Interviewer: Which surface of the target does this antibody Fv cover?

Designer: A patch of strands, with adjoining loops and a little helix, on a putative purine-binding chemotaxis protein, CheW, from Heliobacteriaceae. All structures and outcomes here are computed rather than measured, so real binding may differ.

Interviewer: The target sequence is: MEAFQIVTFSLGTEAYGVPIEQVQEIIRPSPVTYIPYAPPHVLGLINLRGNVIPVIDLRRRLSLDPQGDGKYNRIIVVYLDDIVVGLWVDAVSAVTTVREEMLADNPEGLSVGEQFIDKVVKTDERLIALLNIPALIQH

The starting design is: VH: EVQLVQSGAEVKKPGSSVKVSCKASGYDDDDYYMHWVRQAPGQGLEWIGEIYAEIGETNYNQKFKDRATLTVDKSTSTAYMELSSLRSEDTAVYYCARRPSSDKPSEDGIIWGQGTLVTVSS VL: DIQMTQSPSSVSASVGDRVTITCKASQGIGLYLAWYQQKPGKSPKLLIYAVGNRASGVPSRFSDSGSGTDFTLTISSLQPEDFATYFCQQSSRGHVTFGGGTKVEIK

Computed backbone of the complex, before any changes:
């Protein structure tokens, strides 16, 4: 397995990552259009240069405590095949190079969270949970 | 209000590398994408890649990914494009272009540097 | 990679003529399209972004249309300052591709 890169971001005190090849762009938050009766984790819609994109509230998707609007909030626009989705995060922090020796399986005993986490990256400083983008988009 | 000033013209030999700088003047923050685009004499525009200045996230045109390196020095508000293993076909004007990282282009639009001529000849 | 096929490669026209330039994407790009004008020795200048959005200071004689794969730039009444080369540009999926350009020349 060759090295690959991830965008590292935070939700509260926890670090998460998405593979850079799935990131279309990172943008400053803009007002979202509320969708009545949407799933609780769908924050709303944004108009990305004329294209209507759903935005997922990752804190809600991962059953974390809600956060108010923050100065450092970003939307990470990700794509999978023909689907484009925004991920609302607390802050983006770095691009991290991941090598095979840094990867570990998700800890045993987890229940709901495991479906949204692919692997865990061990760095010298902290653990980074890699998101399972297909699982986040489904449902 | 932001202006992009690029480094001066360069003459290079095949097989060498070139590093073009693009310095922002005026107000600058890290919430932008810097694009690099080249134009060979009498030819069209060719995208090399982009970098998100805040965290250094890059996307490259596949044609250049093995030879191009984009970086940003936030302390000097300067972006760099380095192209290695130069060939005569790399002779072109190299442009930097900055867009804000927002869901729509700002009314200030995209800001272009003046271009840097790189000539590759033996 | 998404290829942008732009046509015609050149057009000879007179002041007052209507000029139409087309771009076709090899796959769907939604509305992630922009049009640029470039004069000799100058950097490209943004005309229209996200289909239908004229950049500040761009005259209303410039308009565009399209979505998905087929896009058109129209200059409704060509002016002397409009003789230039025009490029389309797509920016979907984190990558940028330019069309080959259309040189608009005086007849």
């Amino acid at each position: 397995m060759e090295a690959f890169q991830i965008v590292t971001f935070s939700l509260g005190t926890e670090a998460y990552g998405v593979p850079i090849e799935q990131v279309q762009e990172i943008i400053r938050p803009s007002p979202v259009t509320y969708i009545p009766y949407a799933p609780p984790h769908v924050l709303g819609l944004i108009n990305l240069r004329g294209n209507v994109i759903p935005v997922i509230d990752l804190r809600r998707r991962l059953s974390l405590d809600p956060q108010g609007d923050g100065k450092y909030n970003r939307i990470i626009v990700v794509y999978l095949d023909d689907i484009v989705v925004g991920l609302w995060v607390d802050a983006v922090s770095a691009v991290t190079t991941v090598r095979e020796e840094m990867l570990a399986d998700n800890p045993e005993g987890l229940s709901v969270g495991e479906q949204f986490i692919d692997k865990v990256v061990k760095t010298d400083e902290r653990l980074i949970a890699l998101l399972n983008i297909p699982a986040l988009i489904q449902h | 209000e932001v202006q992009l000033v690029q480094s001066g013209a360069e003459v290079k030999k095949p097989g060498s590398s070139v590093k073009v700088s693009c310095k922002a003047s005026g107000y600058d923050d890290d919430d932008y994408y810097m694009h690099w685009v080249r134009q060979a004499p009498g030819q069209g525009l060719e995208w090399i890649g982009e970098i998100y200045a805040e965290i250094g996230e890059t996307n490259y045109n596949q044609k250049f990914k093995d030879r191009a390196t984009l970086t940003v020095d936030k302390s000097t508000s300067t972006a760099y494009m380095e192209l290695s293993s130069l060939r005569s076909e790399d002779t072109a004007v190299y442009y930097c272009a900055r867009r804000p990282s927002s869901d729509k282009p700002s009314e200030d639009g995209i800001i272009w540097g003046q271009g840097t001529l790189v000539t590759v000849s033996s | 990679d998404i290829q942008m096929t732009q046509s015609p490669s050149s057009v000879s026209a007179s002041v007052g003529d209507r000029v139409t330039i087309t771009c076709k994407a090899s796959q769907g790009i939604g509305l992630y399209l922009a049009w640029y004008q470039q004069k000799p020795g100058k950097s490209p200048k943004l005309l229209i972004y996200a289909v239908g959005n004229r950049a500040s200071g761009v005259p209303s004689r410039f308009s565009d249309s399209g979505s998905g794969t087929d896009f058109t730039l129209t200059i409704s009444s060509l002016q002397p300052e409009d003789f230039a080369t025009y490029f389309c540009q797509q920016s979907s999926r984190g990558h940028v591709t330019f069309g080959g350009g259309t040189k608009v020349e005086i007849k």

Numbering runs sequentially along each chain. Binder residues carry VH or VL, and all others belong to the target.

The first step is VH Asn59→Leu, at a CDR-H2 residue that grazes Val23 and Gln24. What happens to predicted affinity?

Designer: It falls sharply, and no reliable bound arrangement emerges. Such light contacts don't explain so large a loss.

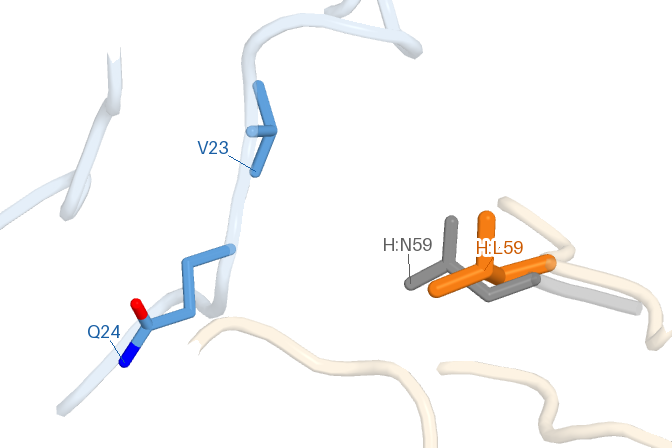
VH Asn59→Leu on the earlier pose near Val23 and Gln24, with the old side chain gray, the new one orange and target residues blue. Only one of the repeated predictions is pictured each time, with dashes for its possible hydrogen bonds; the text counts only contacts that most of the models share.

Interviewer: In CDR-H1, VH Asp31 lies against Arg28 and forms a salt bridge with it. Would VH Asp31→Gln tighten or loosen the modelled grip?

Designer: Loosen it greatly, leaving the binder's placement uncertain. A longer, neutral amide probably cannot replace a short acid paired with that arginine.

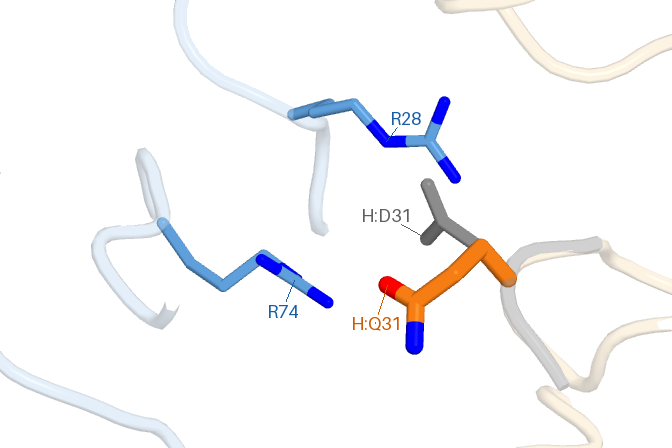
VH Asp31→Gln on the earlier pose, beside Arg28 and Arg74.

Interviewer: VH Glu54 forms a salt bridge with Arg74. In CDR-H3, VH Asp103 rests on Ile27 and Leu48, hydrogen-bonds to Ser30 and pairs backbones with Arg49. Does VH Glu54→Asp with VH Asp103→Leu favour binding or disfavour it?

Designer: Strongly disfavours it, in the prediction, with no dependable pose. Leucine's side chain cannot hydrogen-bond to Ser30, which may matter, but the two mutations aren't separated.

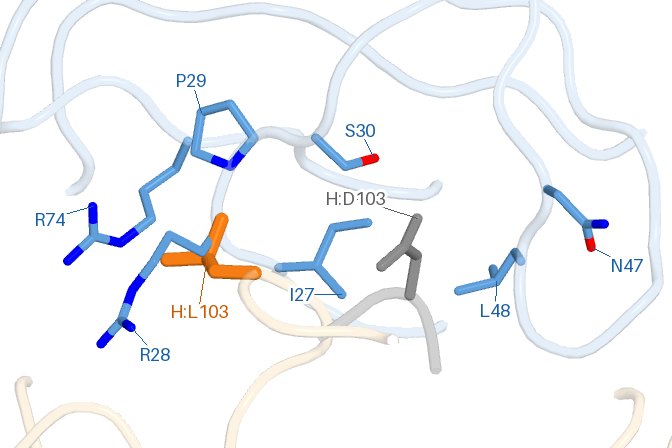
VH Asp103→Leu on the earlier pose, among Ile27, Ser30 and Leu48.

Interviewer: In CDR-H2, VH Ile55 covers the strand from Val92 to Val95, while VH Asn59 skims Val23 and Gln24. What is expected of VH Ile55→Ser with VH Asn59→Phe?

Designer: Binding is likely much impaired relative to the start, and the complex is poorly defined. Serine may be too small and polar for that strand, though the bulky phenylalanine could also be responsible.

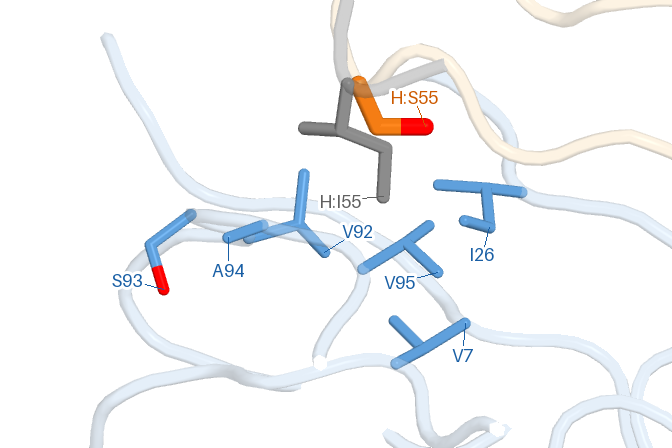
VH Ile55→Ser on the earlier pose, facing Val7, Ile26 and Val92 through Val95.

Interviewer: VH Ser101 shares a backbone hydrogen bond with Arg28, and VH Ser102 brushes Glu25, Ile27, Leu48 and Arg49. What happens to affinity with VH Ser101→Thr and VH Ser102→Arg?

Designer: Predicted affinity drops steeply, with no trustworthy pose. Branching might disturb the backbone pairing, or the new arginine might be repelled by the target's arginines.

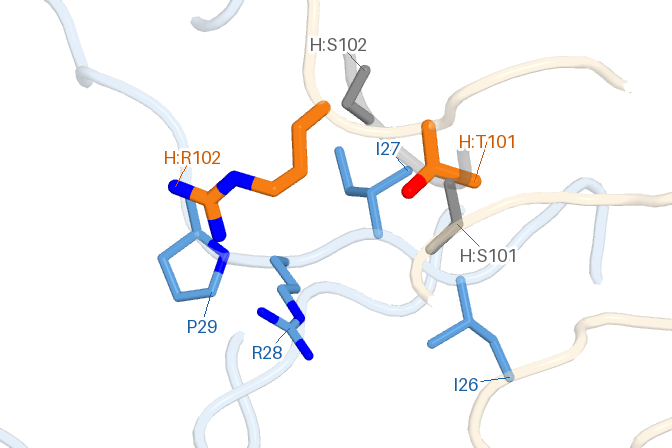
VH Ser101→Thr and VH Ser102→Arg near Ile26, Ile27, Arg28 and Pro29.

Interviewer: VH Asp29 has no lasting target contact, while VH Asp31 pairs with Arg28. Would VH Asp29→Tyr with VH Asp31→Glu tighten or loosen the grip?

Designer: Loosen it considerably, the model suggests, without settling on a pose. Glutamate keeps the charge, so perhaps reach matters too, unless the tyrosine upsets the loop.

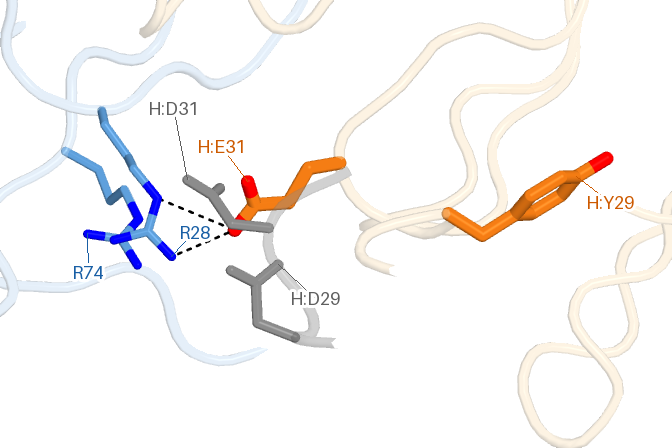
VH Asp29→Tyr and VH Asp31→Glu, with Arg28 and Arg74.

Interviewer: VH Ser102 touches the target only lightly, while VH Asp103 bonds to Ser30 and Arg49. Does VH Ser102→Val with VH Asp103→Arg favour binding or disfavour it?

Designer: It heavily disfavours predicted binding, and no clear arrangement remains. I suspect the long, positive side chain replacing an acid near Arg28 and Arg49, though it isn't tested alone.

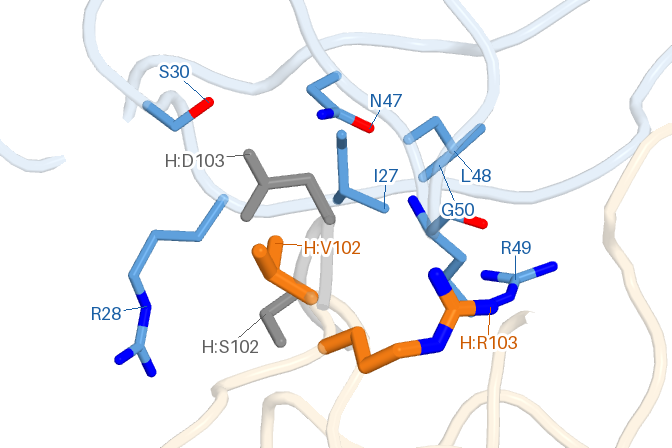
VH Ser102→Val and VH Asp103→Arg on the earlier pose, near Arg28, Ser30 and Arg49.

Interviewer: VL Leu31, in CDR-L1, leans on Gly50 and bonds through its backbone to Asn51. VL Gly94, in CDR-L3, just reaches Gln24. What is expected of VL Leu31→Lys with VL Gly94→Lys?

Designer: Likely improved binding, so both carry forward. VL Lys94 hydrogen-bonds to the backbones of Ile20 and Val23 and lies against Glu21 and Tyr79. VL Lys31 only skims Arg49 through Asn51, and VL Tyr32 loses its bond to Gln24. The reach of VL Lys94 plausibly helps, but the gain belongs to the pair.

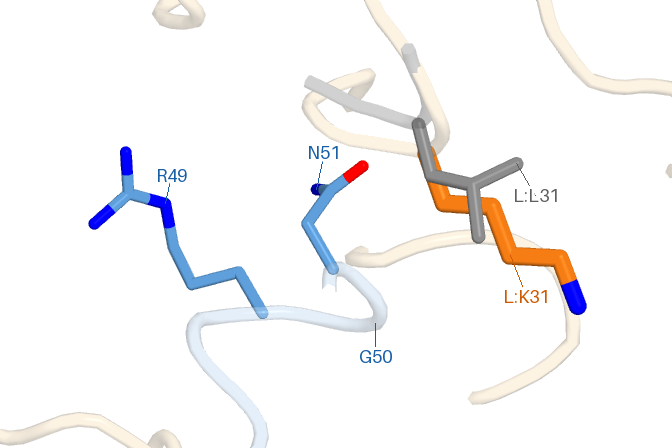
VL Leu31→Lys beside Arg49, Gly50 and Asn51.

Interviewer: VL Lys31 has those faint contacts, and VL Ala50, in CDR-L2, sits against Arg49. What happens to affinity with VL Lys31→Glu and VL Ala50→Tyr?

Designer: Computed affinity falls. Neither new residue keeps a steady contact, and VH Arg99 loses its salt bridge to Glu25, despite some new contacts elsewhere. Tyrosine may not fit where alanine does, shifting the binder.

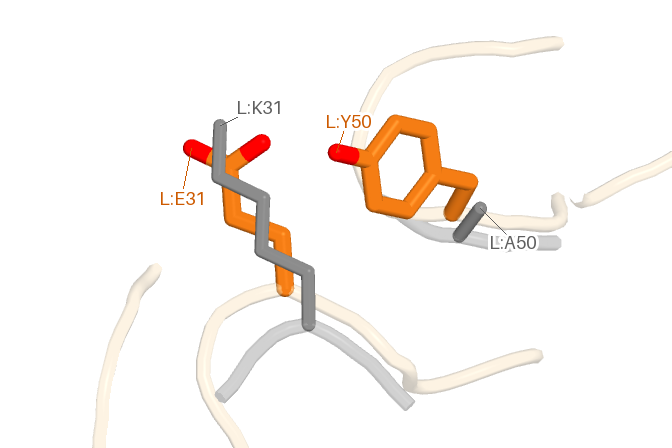
VL Lys31→Glu and VL Ala50→Tyr, with the old binder laid onto the new pose and no target residue close enough to draw.

Interviewer: VH Tyr33 presses on Glu25 and bonds to the Ile26 backbone, while VL Tyr32 covers Arg49 and Asn51. Would VH Tyr33→Asn with VL Tyr32→Asn tighten or loosen the modelled grip?

Designer: Loosen it severely, with no credible pose left. Asparagine presumably lacks the reach and broad face of one or both rings.

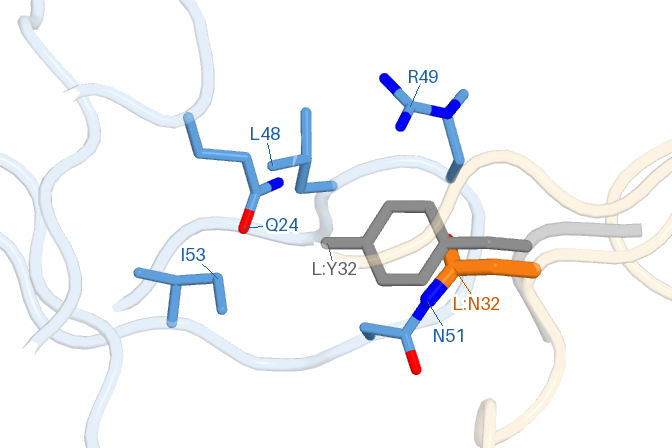
VL Tyr32→Asn on the earlier pose, near Gln24, Arg49 and Asn51.

Interviewer: In CDR-H2, VH Glu57 lies against Ile20 and Val95. Does VH Glu57→Phe favour binding or disfavour it?

Designer: Favours it, by prediction, and it joins the best design so far. The ring keeps those partners and adds Val7, Val23 and Ile26, a hydrophobic patch that probably suits it better than a charge. VH Tyr52 gains a hydrogen bond to Arg74, while VH Tyr33 loses its packing against Glu25 and VL Lys94 its bond to Val23.

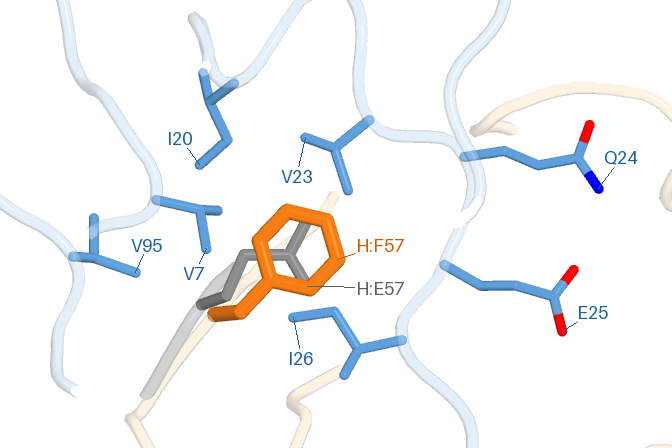
VH Glu57→Phe among Val7, Ile20, Val23, Ile26 and Val95.

Interviewer: VH Ile55 still spans Val92 to Val95, and VH Ser101 now only grazes Ile26 through Arg28. What is expected of VH Ile55→Leu with VH Ser101→Ile?

Designer: Likely much weaker binding than the best design so far. VH Ile101 meets Ile27, but VH Leu55 loses Val95, VH Phe57 loses Val7 and VH Asp103 loses Leu48. Shape seems to matter beyond hydrophobicity, at either position or both.

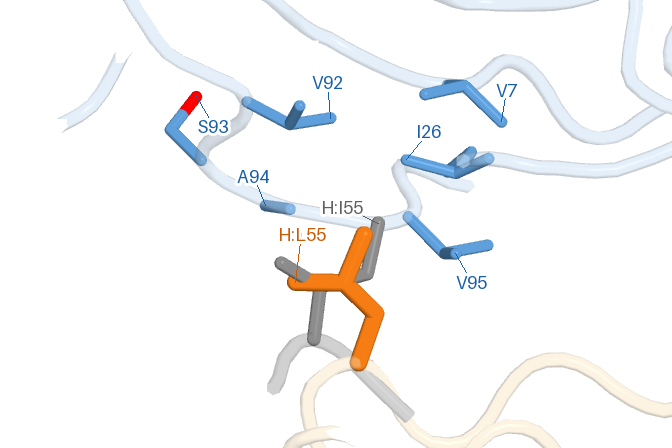
VH Ile55→Leu facing Val7, Ile26 and Val92 through Val95.

Interviewer: VH Glu54 pairs with Arg74, and VL Ser92 brushes Gln24. What happens to affinity with VH Glu54→Val and VL Ser92→Ile?

Designer: Predicted affinity holds about steady, and neither is kept. VH Val54 merely grazes Val92, VL Ile92 finds no stable partner, and some contacts elsewhere lapse. The Arg74 salt bridge appears dispensable here.

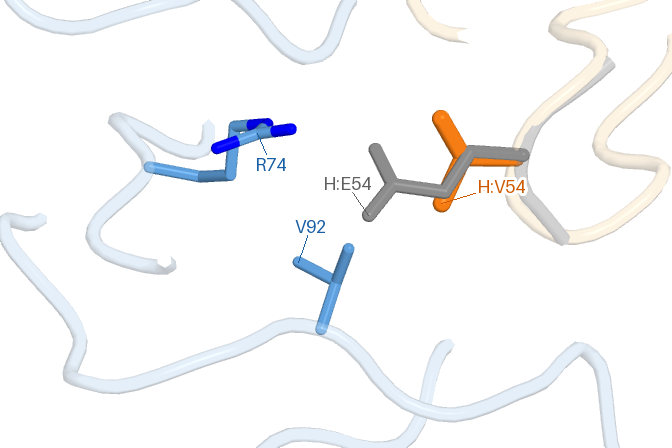
VH Glu54→Val beside Arg74 and Val92.

Interviewer: VH Phe57 occupies the hydrophobic patch, while VH Ser102 now has no steady contact. Would VH Phe57→Leu with VH Ser102→Ile tighten or loosen the grip?

Designer: Tighten it, as modelled, and both carry forward. VH Leu57 retains Val7, Ile20 and Val95, VH Ile102 lightly meets Ile27 and Leu48, and VH Tyr33 regains Glu25, though VL Ser91 loses a backbone bond to Arg49. The overall fit may be easier, but the contacts don't clearly explain the gain.

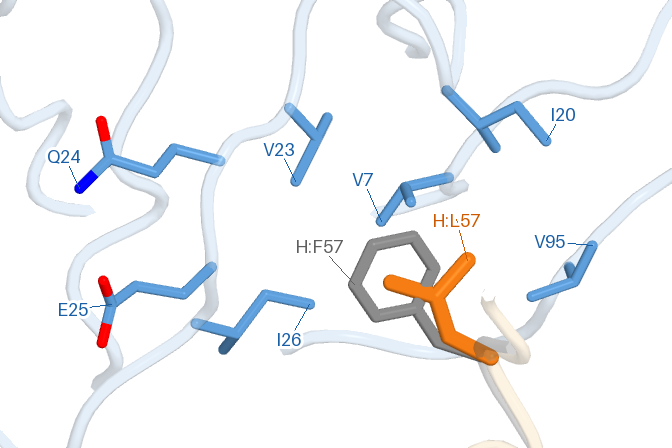
VH Phe57→Leu among Val7, Ile20, Val23, Ile26 and Val95.

Interviewer: VH Ile55 now reaches Val7 as well as its strand. VH Asp103 rests on Ile27 and Ile46, still bonding to Ser30 and Arg49. Does VH Ile55→His with VH Asp103→Phe favour binding or disfavour it?

Designer: It strongly disfavours computed binding. VH His55 holds only Val92, bonding to its backbone, VH Phe103 has no steady contact, and VH Ser101 loses its backbone bond to Arg28. Both loops probably sit less snugly.

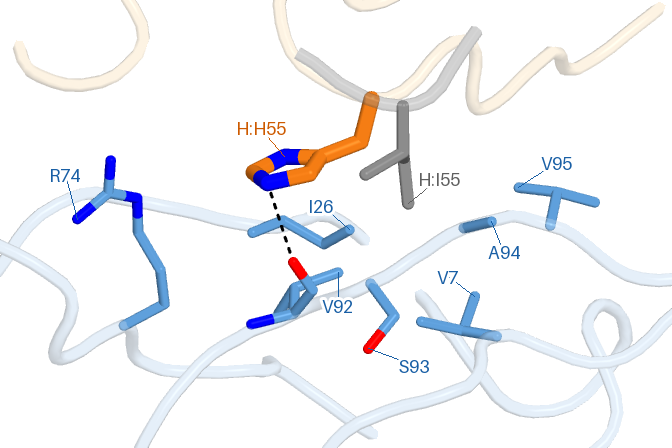
VH Ile55→His near Val7, Arg74 and Val92 through Val95.

Interviewer: With VH Asp31 paired to Arg28, and VH Ile55 on Val7 and Val92 through Val95, what is expected of VH Asp31→Ser with VH Ile55→Met?

Designer: Binding is likely far poorer than in the best design so far. Serine gives up the salt bridge, and methionine loses Ser93 and Val95. New backbone hydrogen bonds elsewhere apparently don't compensate.

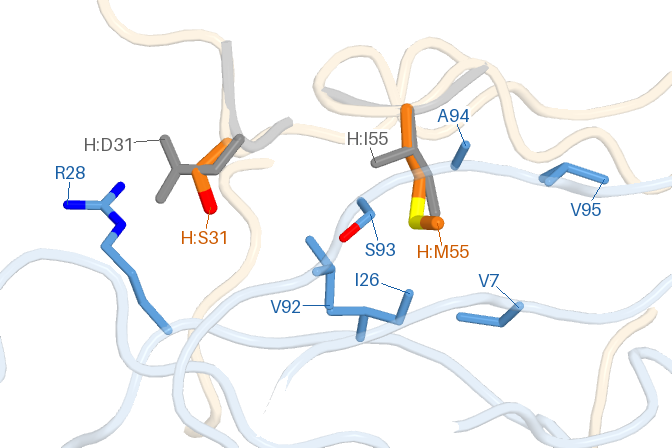
VH Asp31→Ser and VH Ile55→Met, with Val7, Arg28 and Val92 through Val95.

Interviewer: Which design ranks highest overall?

Designer: The one carrying VH Glu57→Leu, VH Ser102→Ile, VL Leu31→Lys and VL Gly94→Lys. It is predicted to bind far better than the start, with a confidently modelled interface.

Its sequence is: VH: EVQLVQSGAEVKKPGSSVKVSCKASGYDDDDYYMHWVRQAPGQGLEWIGEIYAEIGLTNYNQKFKDRATLTVDKSTSTAYMELSSLRSEDTAVYYCARRPSIDKPSEDGIIWGQGTLVTVSS VL: DIQMTQSPSSVSASVGDRVTITCKASQGIGKYLAWYQQKPGKSPKLLIYAVGNRASGVPSRFSDSGSGTDFTLTISSLQPEDFATYFCQQSSRKHVTFGGGTKVEIK

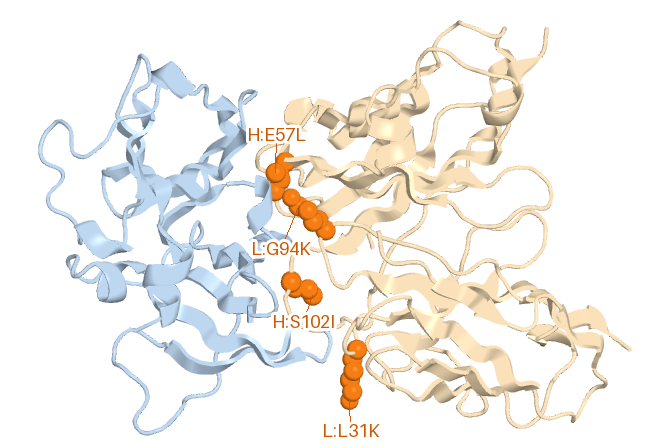
The final complex, with the target pale blue, the binder pale orange and side chains that differ from the start as orange spheres.

Interviewer: What does this target want from a binder?

Designer: The predictions most clearly favour a hydrophobic side chain at VH 57, against Val7, Ile20 and Val95, aspartate at VH 31 for Arg28, and asparagine over leucine at VH 59.

Paired mutations give less direct support to VH Ile55 along the Val92 strand, VH Ser101 and VH Asp103 for hydrogen bonds, and the rings of VH Tyr33 and VL Tyr32. They also favour VH Ile102 together with VH Leu57, and the two VL lysines, with VL Lys94 reaching the Ile20 backbone. VH Arg99 and VL Arg93 form salt bridges with Glu25 and Asp82, though neither is varied.

The predictions argue against an acid on the hydrophobic patch and, more tentatively, against arginine at VH 102 or 103, extra bulk at VH 101 or VL 50, and replacing VH Ile55, even with a similar hydrophobic residue.